Interviewer: The target is the transcriptional regulatory protein TdiR: MGDLRRTIAVVDDDASIRRSVGRLVNAYGFANIEYASAEAFLVRDPAVAIDCLVLDIDLGGISGIELQHRLKEAGVNLPVIFITALEDNRLRTEAEREGCIAYLRKPFAGSVLIAAIKKALGL

The starting antibody Fv, with heavy (HC) and light (LC) chains each numbered sequentially, is: VH: EVQLVESGGGLVKPGGSLKLSCAASGFKLILTFISWVRQTPEKRLEWVATILILIDKAYYLDSVKGRFTLSRDNAKNTLYLQMSSLRSEDTAMYYCARYPLFGSTTEDFFYWGQGTLVTVSA VL: DIVMTQSPSSLAMSVGQKVTMNCKSSQSLLSSDEQKNYLAWYQQKPGQSPKLLVYFASNRDSGVPDRFIGSGSGTDFTLTISSAQAEDLADYFCQQFLNLKLTFGAGTKLELK

In silico complex, binder last:
Amino acid sequence: MGDLRRTIAVVDDDASIRRSVGRLVNAYGFANIEYASAEAFLVRDPAVAIDCLVLDIDLGGISGIELQHRLKEAGVNLPVIFITALEDNRLRTEAEREGCIAYLRKPFAGSVLIAAIKKALGL
Amino acid sequence: EVQLVESGGGLVKPGGSLKLSCAASGFKLILTFISWVRQTPEKRLEWVATILILIDKAYYLDSVKGRFTLSRDNAKNTLYLQMSSLRSEDTAMYYCARYPLFGSTTEDFFYWGQGTLVTVSA
Amino acid sequence: DIVMTQSPSSLAMSVGQKVTMNCKSSQSLLSSDEQKNYLAWYQQKPGQSPKLLVYFASNRDSGVPDRFIGSGSGTDFTLTISSAQAEDLADYFCQQFLNLKLTFGAGTKLELK
Repeated sequence: MGDLRRTIAVVDDDASIRRSVGRLVNAYGFANIEYASAEAFLVRDPAVAIDCLVLDIDLGGISGIELQHRLKEAGVNLPVIFITALEDNRLRTEAEREGCIAYLRKPFAGSVLIAAIKKALGL
Repeated sequence: EVQLVESGGGLVKPGGSLKLSCAASGFKLILTFISWVRQTPEKRLEWVATILILIDKAYYLDSVKGRFTLSRDNAKNTLYLQMSSLRSEDTAMYYCARYPLFGSTTEDFFYWGQGTLVTVSA
Repeated sequence: DIVMTQSPSSLAMSVGQKVTMNCKSSQSLLSSDEQKNYLAWYQQKPGQSPKLLVYFASNRDSGVPDRFIGSGSGTDFTLTISSAQAEDLADYFCQQFLNLKLTFGAGTKLELK
């Protein structure tokens, strides 16, 4: 393992979730970048490397699952952990079909998210 | 080599229509966002419209919303700006400009075409 | 909408002179998490399309001479030409790209004294 800090991107339109996840991942030695929308994530500085994406399914427009699908079709492969407040088992099946690392229902324990992140990074 | 080539400009009467094209080569449109920016005779640069192709989302300047529509042909790697109900204040040089998106590997951060002139005059 | 205000509207210079022009935005262009200012500077010569000089407020684009220096943060930005040359006579525009409704300053015209 190199000396490089791993960067976790959080895409969620809920500022309190972004802040909580950001503080959590920082406490475990990861860098974080927060995005309030799919658009903000997509127009990010391309020089910034992202190692794992924590992605809300309900983004108020395109779903997080559909965003991941389109990224994969465009050749952008990134480990994804979905988070959602939605209670729908069909969403879990759809998310797993897209090849996510984990699917977490809000509220989730911080330890569960960190374990999922470590799995995404091969730690 | 990256290229953006605008075309479809011309002289049109008020109330008329034009369809501008932005043909891209040397990169994938889907991994960028493309903006139409116009330059008025007074040399002011004014943003007109943006499309985030990956998520199929378009944004328009308020004064053109409802009159201008973005569309695309992915097979031709071409973006279109359909302009209708044209007014004299729409007279400008129209540029398409590429901006990089997440997952882009391009070294050129912003790239502008050469422009196509639209003149709206009686 | 983010309003971009440039000053001065025109500026006369002599070859070799230090030239400074300003750009102000109505909202901070500093990204909260990336710590980058989403501000670009363009040069436009007669009959040409705008050419990128500086992005993220201070990063020179490839091939841009070292005399072009972008600085500033938040709402206040400056483009400096440390020793202006005759080929630098042009219009200069600032642009925000923090969001997808891109907006431009009105420009600064650099002309020969």

Designer: All structures and outcomes here are computed predictions about the interface, not measurements.

Interviewer: If HC Y59L/S104Y and LC E34D go into the binder, is the complex more or less stable?

Designer: Far less stable, by prediction. HC Tyr59 starts out hydrogen-bonded to target Glu39 and LC Glu34 to target Tyr35, while HC Ser104 grazes target Pro46. The variant cannot be placed reliably. Leucine lacks the hydroxyl and aspartate has less reach, so both bonds may suffer, but no single edit can be blamed.

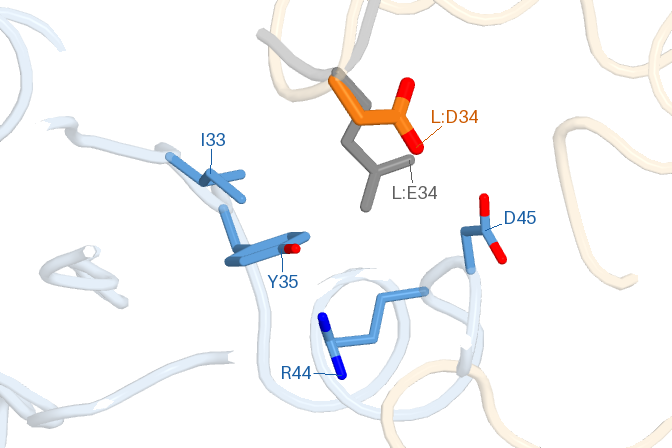
LC E34D is overlaid on the earlier pose near target Tyr35 and Arg44, with the old side chain gray, the new one orange and target residues blue. The close-ups each come from a single predicted structure, whose polar contacts are dashed; some don't hold up in repeat predictions, and the text doesn't count them.

Interviewer: Does HC D108S with LC L100M bind more tightly than the starting design?

Designer: Yes, it is predicted to, and it becomes the current lead. LC Leu100 lies against target Glu39 and Val43; methionine keeps only Val43. HC position 108 has no lasting contact either way. Elsewhere, HC Tyr99 gains packing and a hydrogen bond to target Val43's backbone, LC Asp33 meets target Tyr35, and HC Tyr59 loses its bond. The benefit may therefore be indirect.

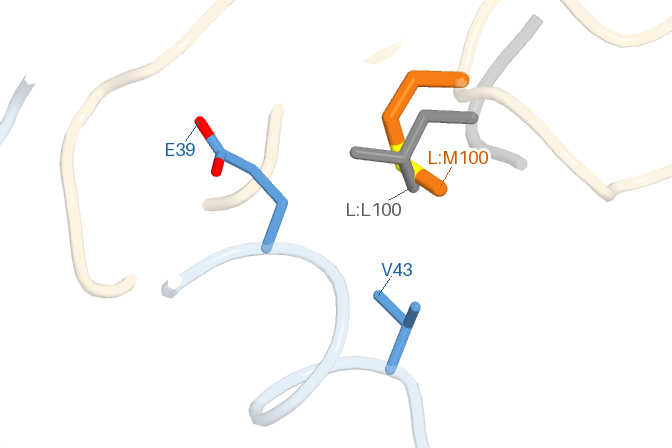
LC L100M is shown beside target Glu39 and Val43.

Interviewer: Weaker or stronger: the current lead with HC Y99F and LC D33L?

Designer: Much weaker, as modelled. Without the hydroxyl, HC Phe99 loses both the bond and the packing at target Val43. LC Leu33 keeps target Tyr35 and adds target Glu34, while LC Glu34 leaves target Arg44. The missing polar tip is a plausible cause, though the edits are not separated.

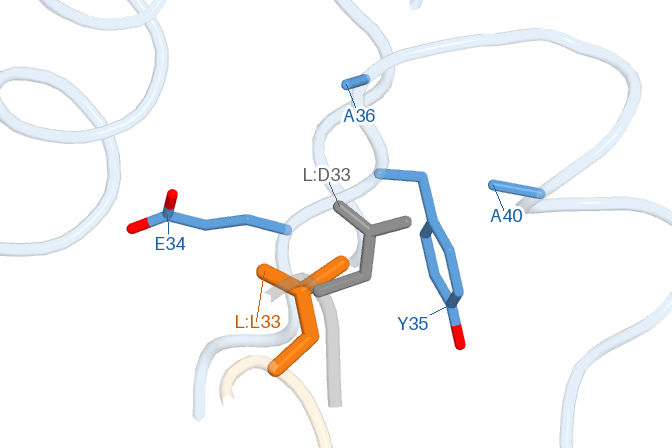
LC D33L is shown near target Glu34 and Tyr35.

Interviewer: How does HC L52F/L101M with LC N59L compare with the current lead in affinity?

Designer: Its predicted affinity falls far short. In the lead, HC Leu52 touches target Glu39 and Leu42, HC Leu101 touches target Leu42 and Val43, and LC Asn59 has no regular partner. No dependable binding arrangement emerges for the variant. Perhaps the surface around target Leu42 suits compact leucines better.

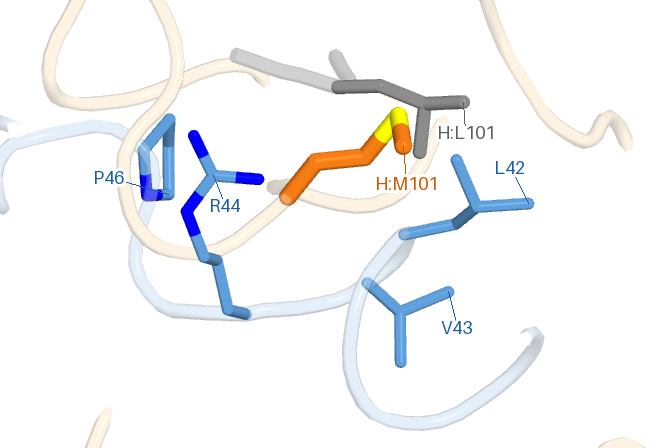
HC L101M is overlaid on the earlier pose near target Leu42 and Val43.

Interviewer: Would HC Y99S/S104L make the complex more or less stable?

Designer: Much less stable in the prediction, with no trustworthy placement. Serine is probably too short to replace HC Tyr99 at target Val43, but leucine also adds bulk where HC Ser104 only brushes target Pro46. Either could matter.

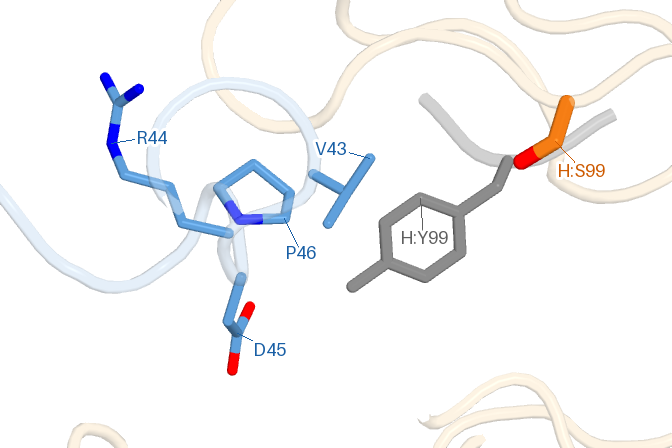
HC Y99S is shown with target Val43 through Pro46.

Interviewer: Does the HC F109R variant bind more tightly than the current lead?

Designer: Yes, modelled binding is tighter, and the edit carries forward. Arginine preserves phenylalanine's packing against target Pro46 and adds a salt bridge to target Asp45, which may help. HC Leu52 also gains target Val43. The design improves even though HC Tyr99 loses its bond to that residue's backbone.

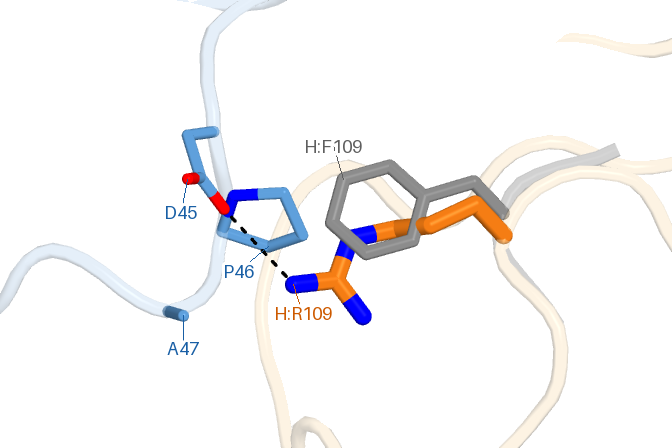
HC F109R is shown beside target Asp45 and Pro46.

Interviewer: Weaker or stronger with HC L101H and LC D33E?

Designer: Far weaker, by prediction. Beforehand, HC Leu101 rests on target Leu42 and LC Asp33 hardly reaches target Glu34. The new contacts are uncertain. A polar histidine may be a poor partner for that hydrophobic leucine, but this round cannot isolate it.

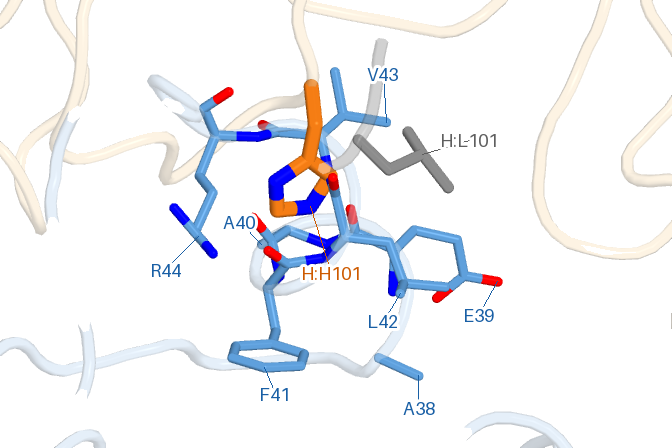
HC L101H is overlaid on the earlier pose near target Leu42, Val43 and Arg44.

Interviewer: How does HC F33M/R109L with LC D33E compare in affinity?

Designer: It is predicted to outperform the current lead, and replaces it. HC Met33 keeps phenylalanine's contact with target Val43. HC Leu109 holds target Pro46 but gives up the salt bridge, so that bridge appears dispensable. The longer LC Glu33 settles against target Glu34 and Tyr35, and LC Met100 gains target Glu39. The credit cannot be divided, but the presence of LC D33E here points suspicion at the histidine in the previous round.

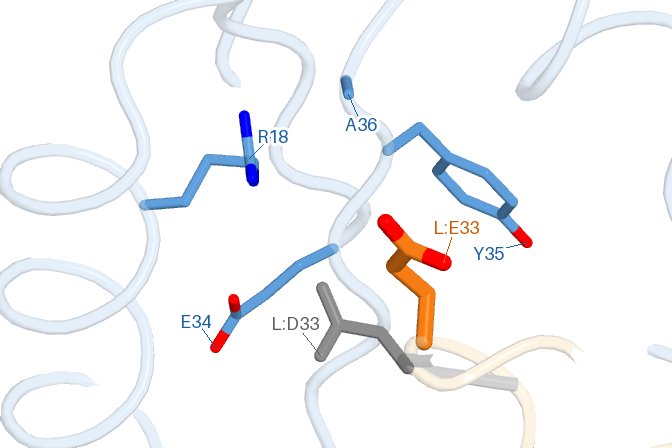
LC D33E is shown near target Glu34 and Tyr35.

Interviewer: With HC L31M/Y99D, is the complex more or less stable?

Designer: Far less stable, as computed. In the lead, HC Leu31 contacts target Ala74 and Val76, while HC Tyr99 lies against target Val43 and Pro46 and now bonds to target Arg44's backbone. The variant has no reliable fit. Aspartate may be too short, and its charge may be unwelcome near target Asp45, though the methionine could contribute.

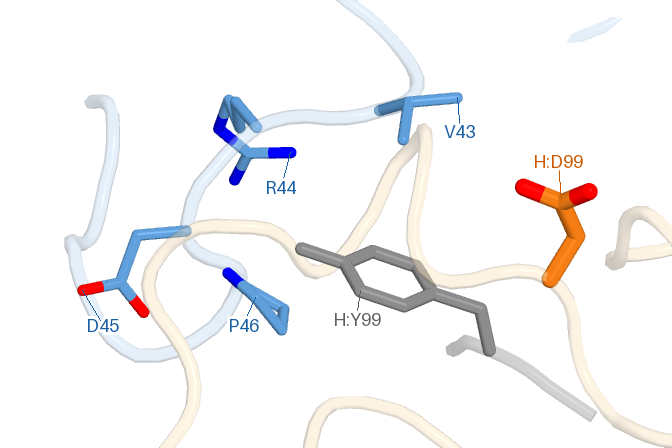
HC Y99D is overlaid on the earlier pose beside target Val43 through Pro46.

Interviewer: Does HC D56E/K57H/Y99N bind more tightly than the current lead?

Designer: No, the expected binding is much less tight. These edits alter two salt-bridging residues, HC Asp56 at target Arg70 and HC Lys57 at target Glu39, and replace the tyrosine too. The resulting geometry is unresolved. Histidine is mostly neutral and asparagine is short, so lost charge and lost reach are both plausible.

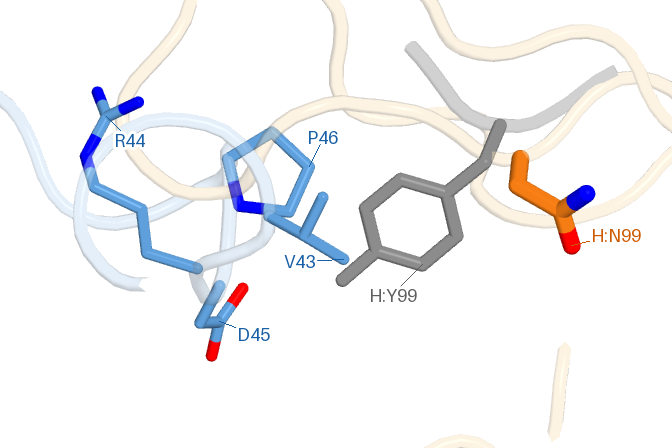
HC Y99N is overlaid on the earlier pose beside target Val43 through Pro46.

Interviewer: Weaker or stronger with HC L52Y/L54F/F102L?

Designer: Much weaker in the model, without a credible docked structure. The lead's HC Leu52 touches target Glu39 and Val43, and HC Leu54 sits against target Leu42, Arg70 and Leu71. HC Phe102 nestles among target Phe41, Leu42, Arg44, Leu71 and Val76. The replacements remain largely hydrophobic, which suggests that shape matters on this surface too.

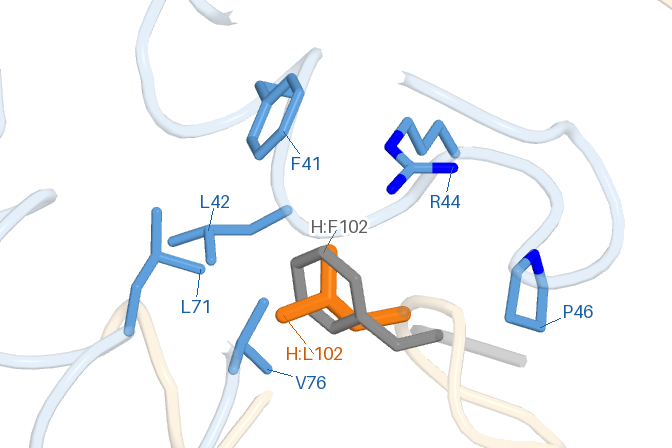
HC F102L is shown among target Phe41, Leu42, Leu71 and Val76.

Interviewer: How does the affinity of HC L52F/D56L with LC F56L compare?

Designer: It falls far below the current lead's, by prediction. HC Phe52 retains target Glu39 and Val43, and LC Leu56 retains target Asp45. HC Leu56 still touches target Arg70 but cannot form the salt bridge, a possible cost. HC Ile30, Met33 and Tyr99 also lose packing on target Ala74, Val43 and Pro46, respectively. HC Tyr59 regains its bond and HC Leu54 reaches target Leu67, apparently without compensating.

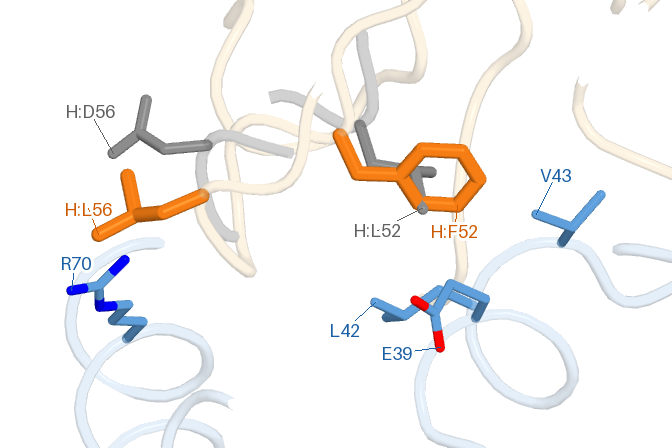
HC L52F/D56L is shown with target Glu39, Leu42, Val43 and Arg70.

Interviewer: Would HC I30V/A58T/Y99R leave the complex more or less stable?

Designer: About equally stable, as predicted, so the current lead stays. The smaller HC Val30 keeps only a glancing contact with target Ala74, and HC position 58 has no persistent partner before or after. HC Arg99 touches target Val43 and bonds to its backbone instead of Arg44's. HC Leu52 gains some packing, while HC Met33 and LC Glu33 and Glu34 lose some. Arginine may stand in for tyrosine because both carry a hydrogen-bond donor on a long side chain.

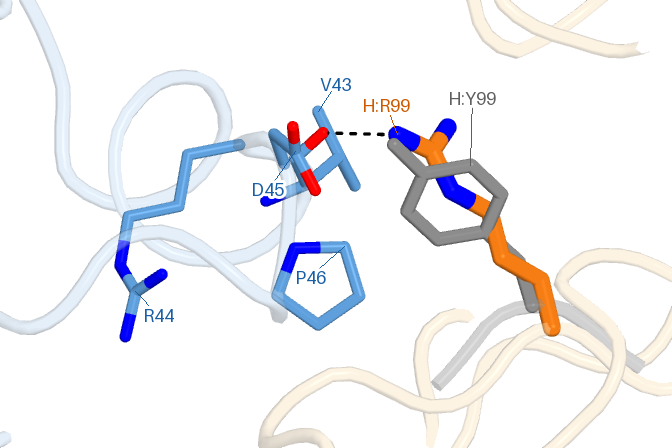
HC Y99R is shown beside target Val43 through Pro46.

Interviewer: Does HC F102G bind more tightly than the current lead?

Designer: No, it is predicted to bind less tightly. Glycine makes a backbone-to-backbone hydrogen bond with target Leu42, but the ring's packing against target Phe41, Leu42, Arg44, Leu71 and Val76 disappears. As a lone edit, it shows that this side chain contributes, presumably by covering that largely hydrophobic patch.

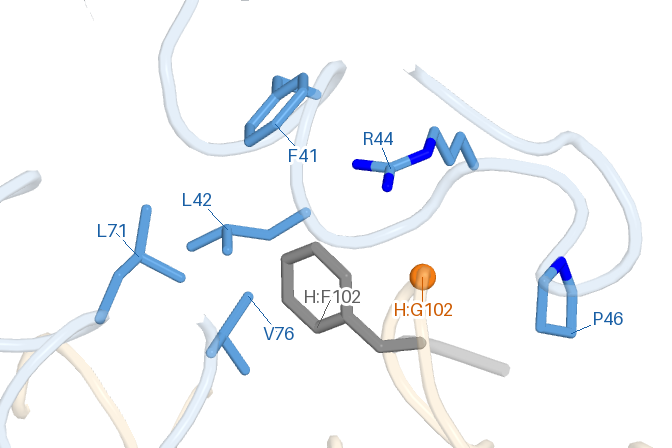
HC F102G is shown among target Phe41, Leu42, Leu71 and Val76.

Interviewer: Which design is best overall?

Designer: The one carrying HC F33M/D108S/F109L and LC D33E/L100M. Its interface is modelled with confidence, and it is predicted to bind far better than the start.

Its sequence is: VH: EVQLVESGGGLVKPGGSLKLSCAASGFKLILTMISWVRQTPEKRLEWVATILILIDKAYYLDSVKGRFTLSRDNAKNTLYLQMSSLRSEDTAMYYCARYPLFGSTTESLFYWGQGTLVTVSA VL: DIVMTQSPSSLAMSVGQKVTMNCKSSQSLLSSEEQKNYLAWYQQKPGQSPKLLVYFASNRDSGVPDRFIGSGSGTDFTLTISSAQAEDLADYFCQQFLNMKLTFGAGTKLELK

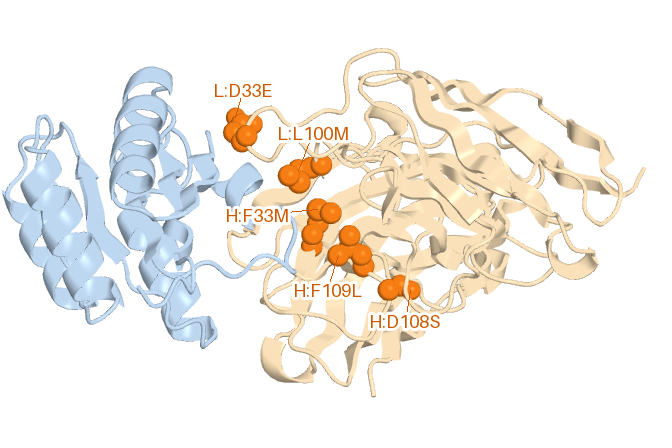
The whole final complex shows the target in pale blue and the binder in pale orange, with side chains that differ from the start as orange spheres.

Interviewer: What does this target want from a binder?

Designer: The predictions favor well-fitted hydrophobic side chains around target Leu42, Val43, Leu71 and Val76: an aromatic ring at HC 102, leucines at HC 31, 52, 54 and 101, isoleucine at HC 55, and methionines accepted at HC 33 and LC 100. HC 99 seems to need a long hydrogen-bond donor that can reach the target's backbone, while HC 109 should cover target Pro46, with or without a charge.

Around that core, they favor complementary charges: HC Asp56 with target Arg70, HC Lys57 with target Glu39, and LC Lys36 with target Asp45. LC Glu33 and Glu34 add contacts with target Tyr35.

They disfavor removing the HC Phe102 ring. Less certainly, because those edits come in groups, they also disfavor aromatics at HC 52, replacing HC Leu101, disturbing the HC Asp56 and Lys57 salt bridges, and short or nonpolar side chains at HC 99.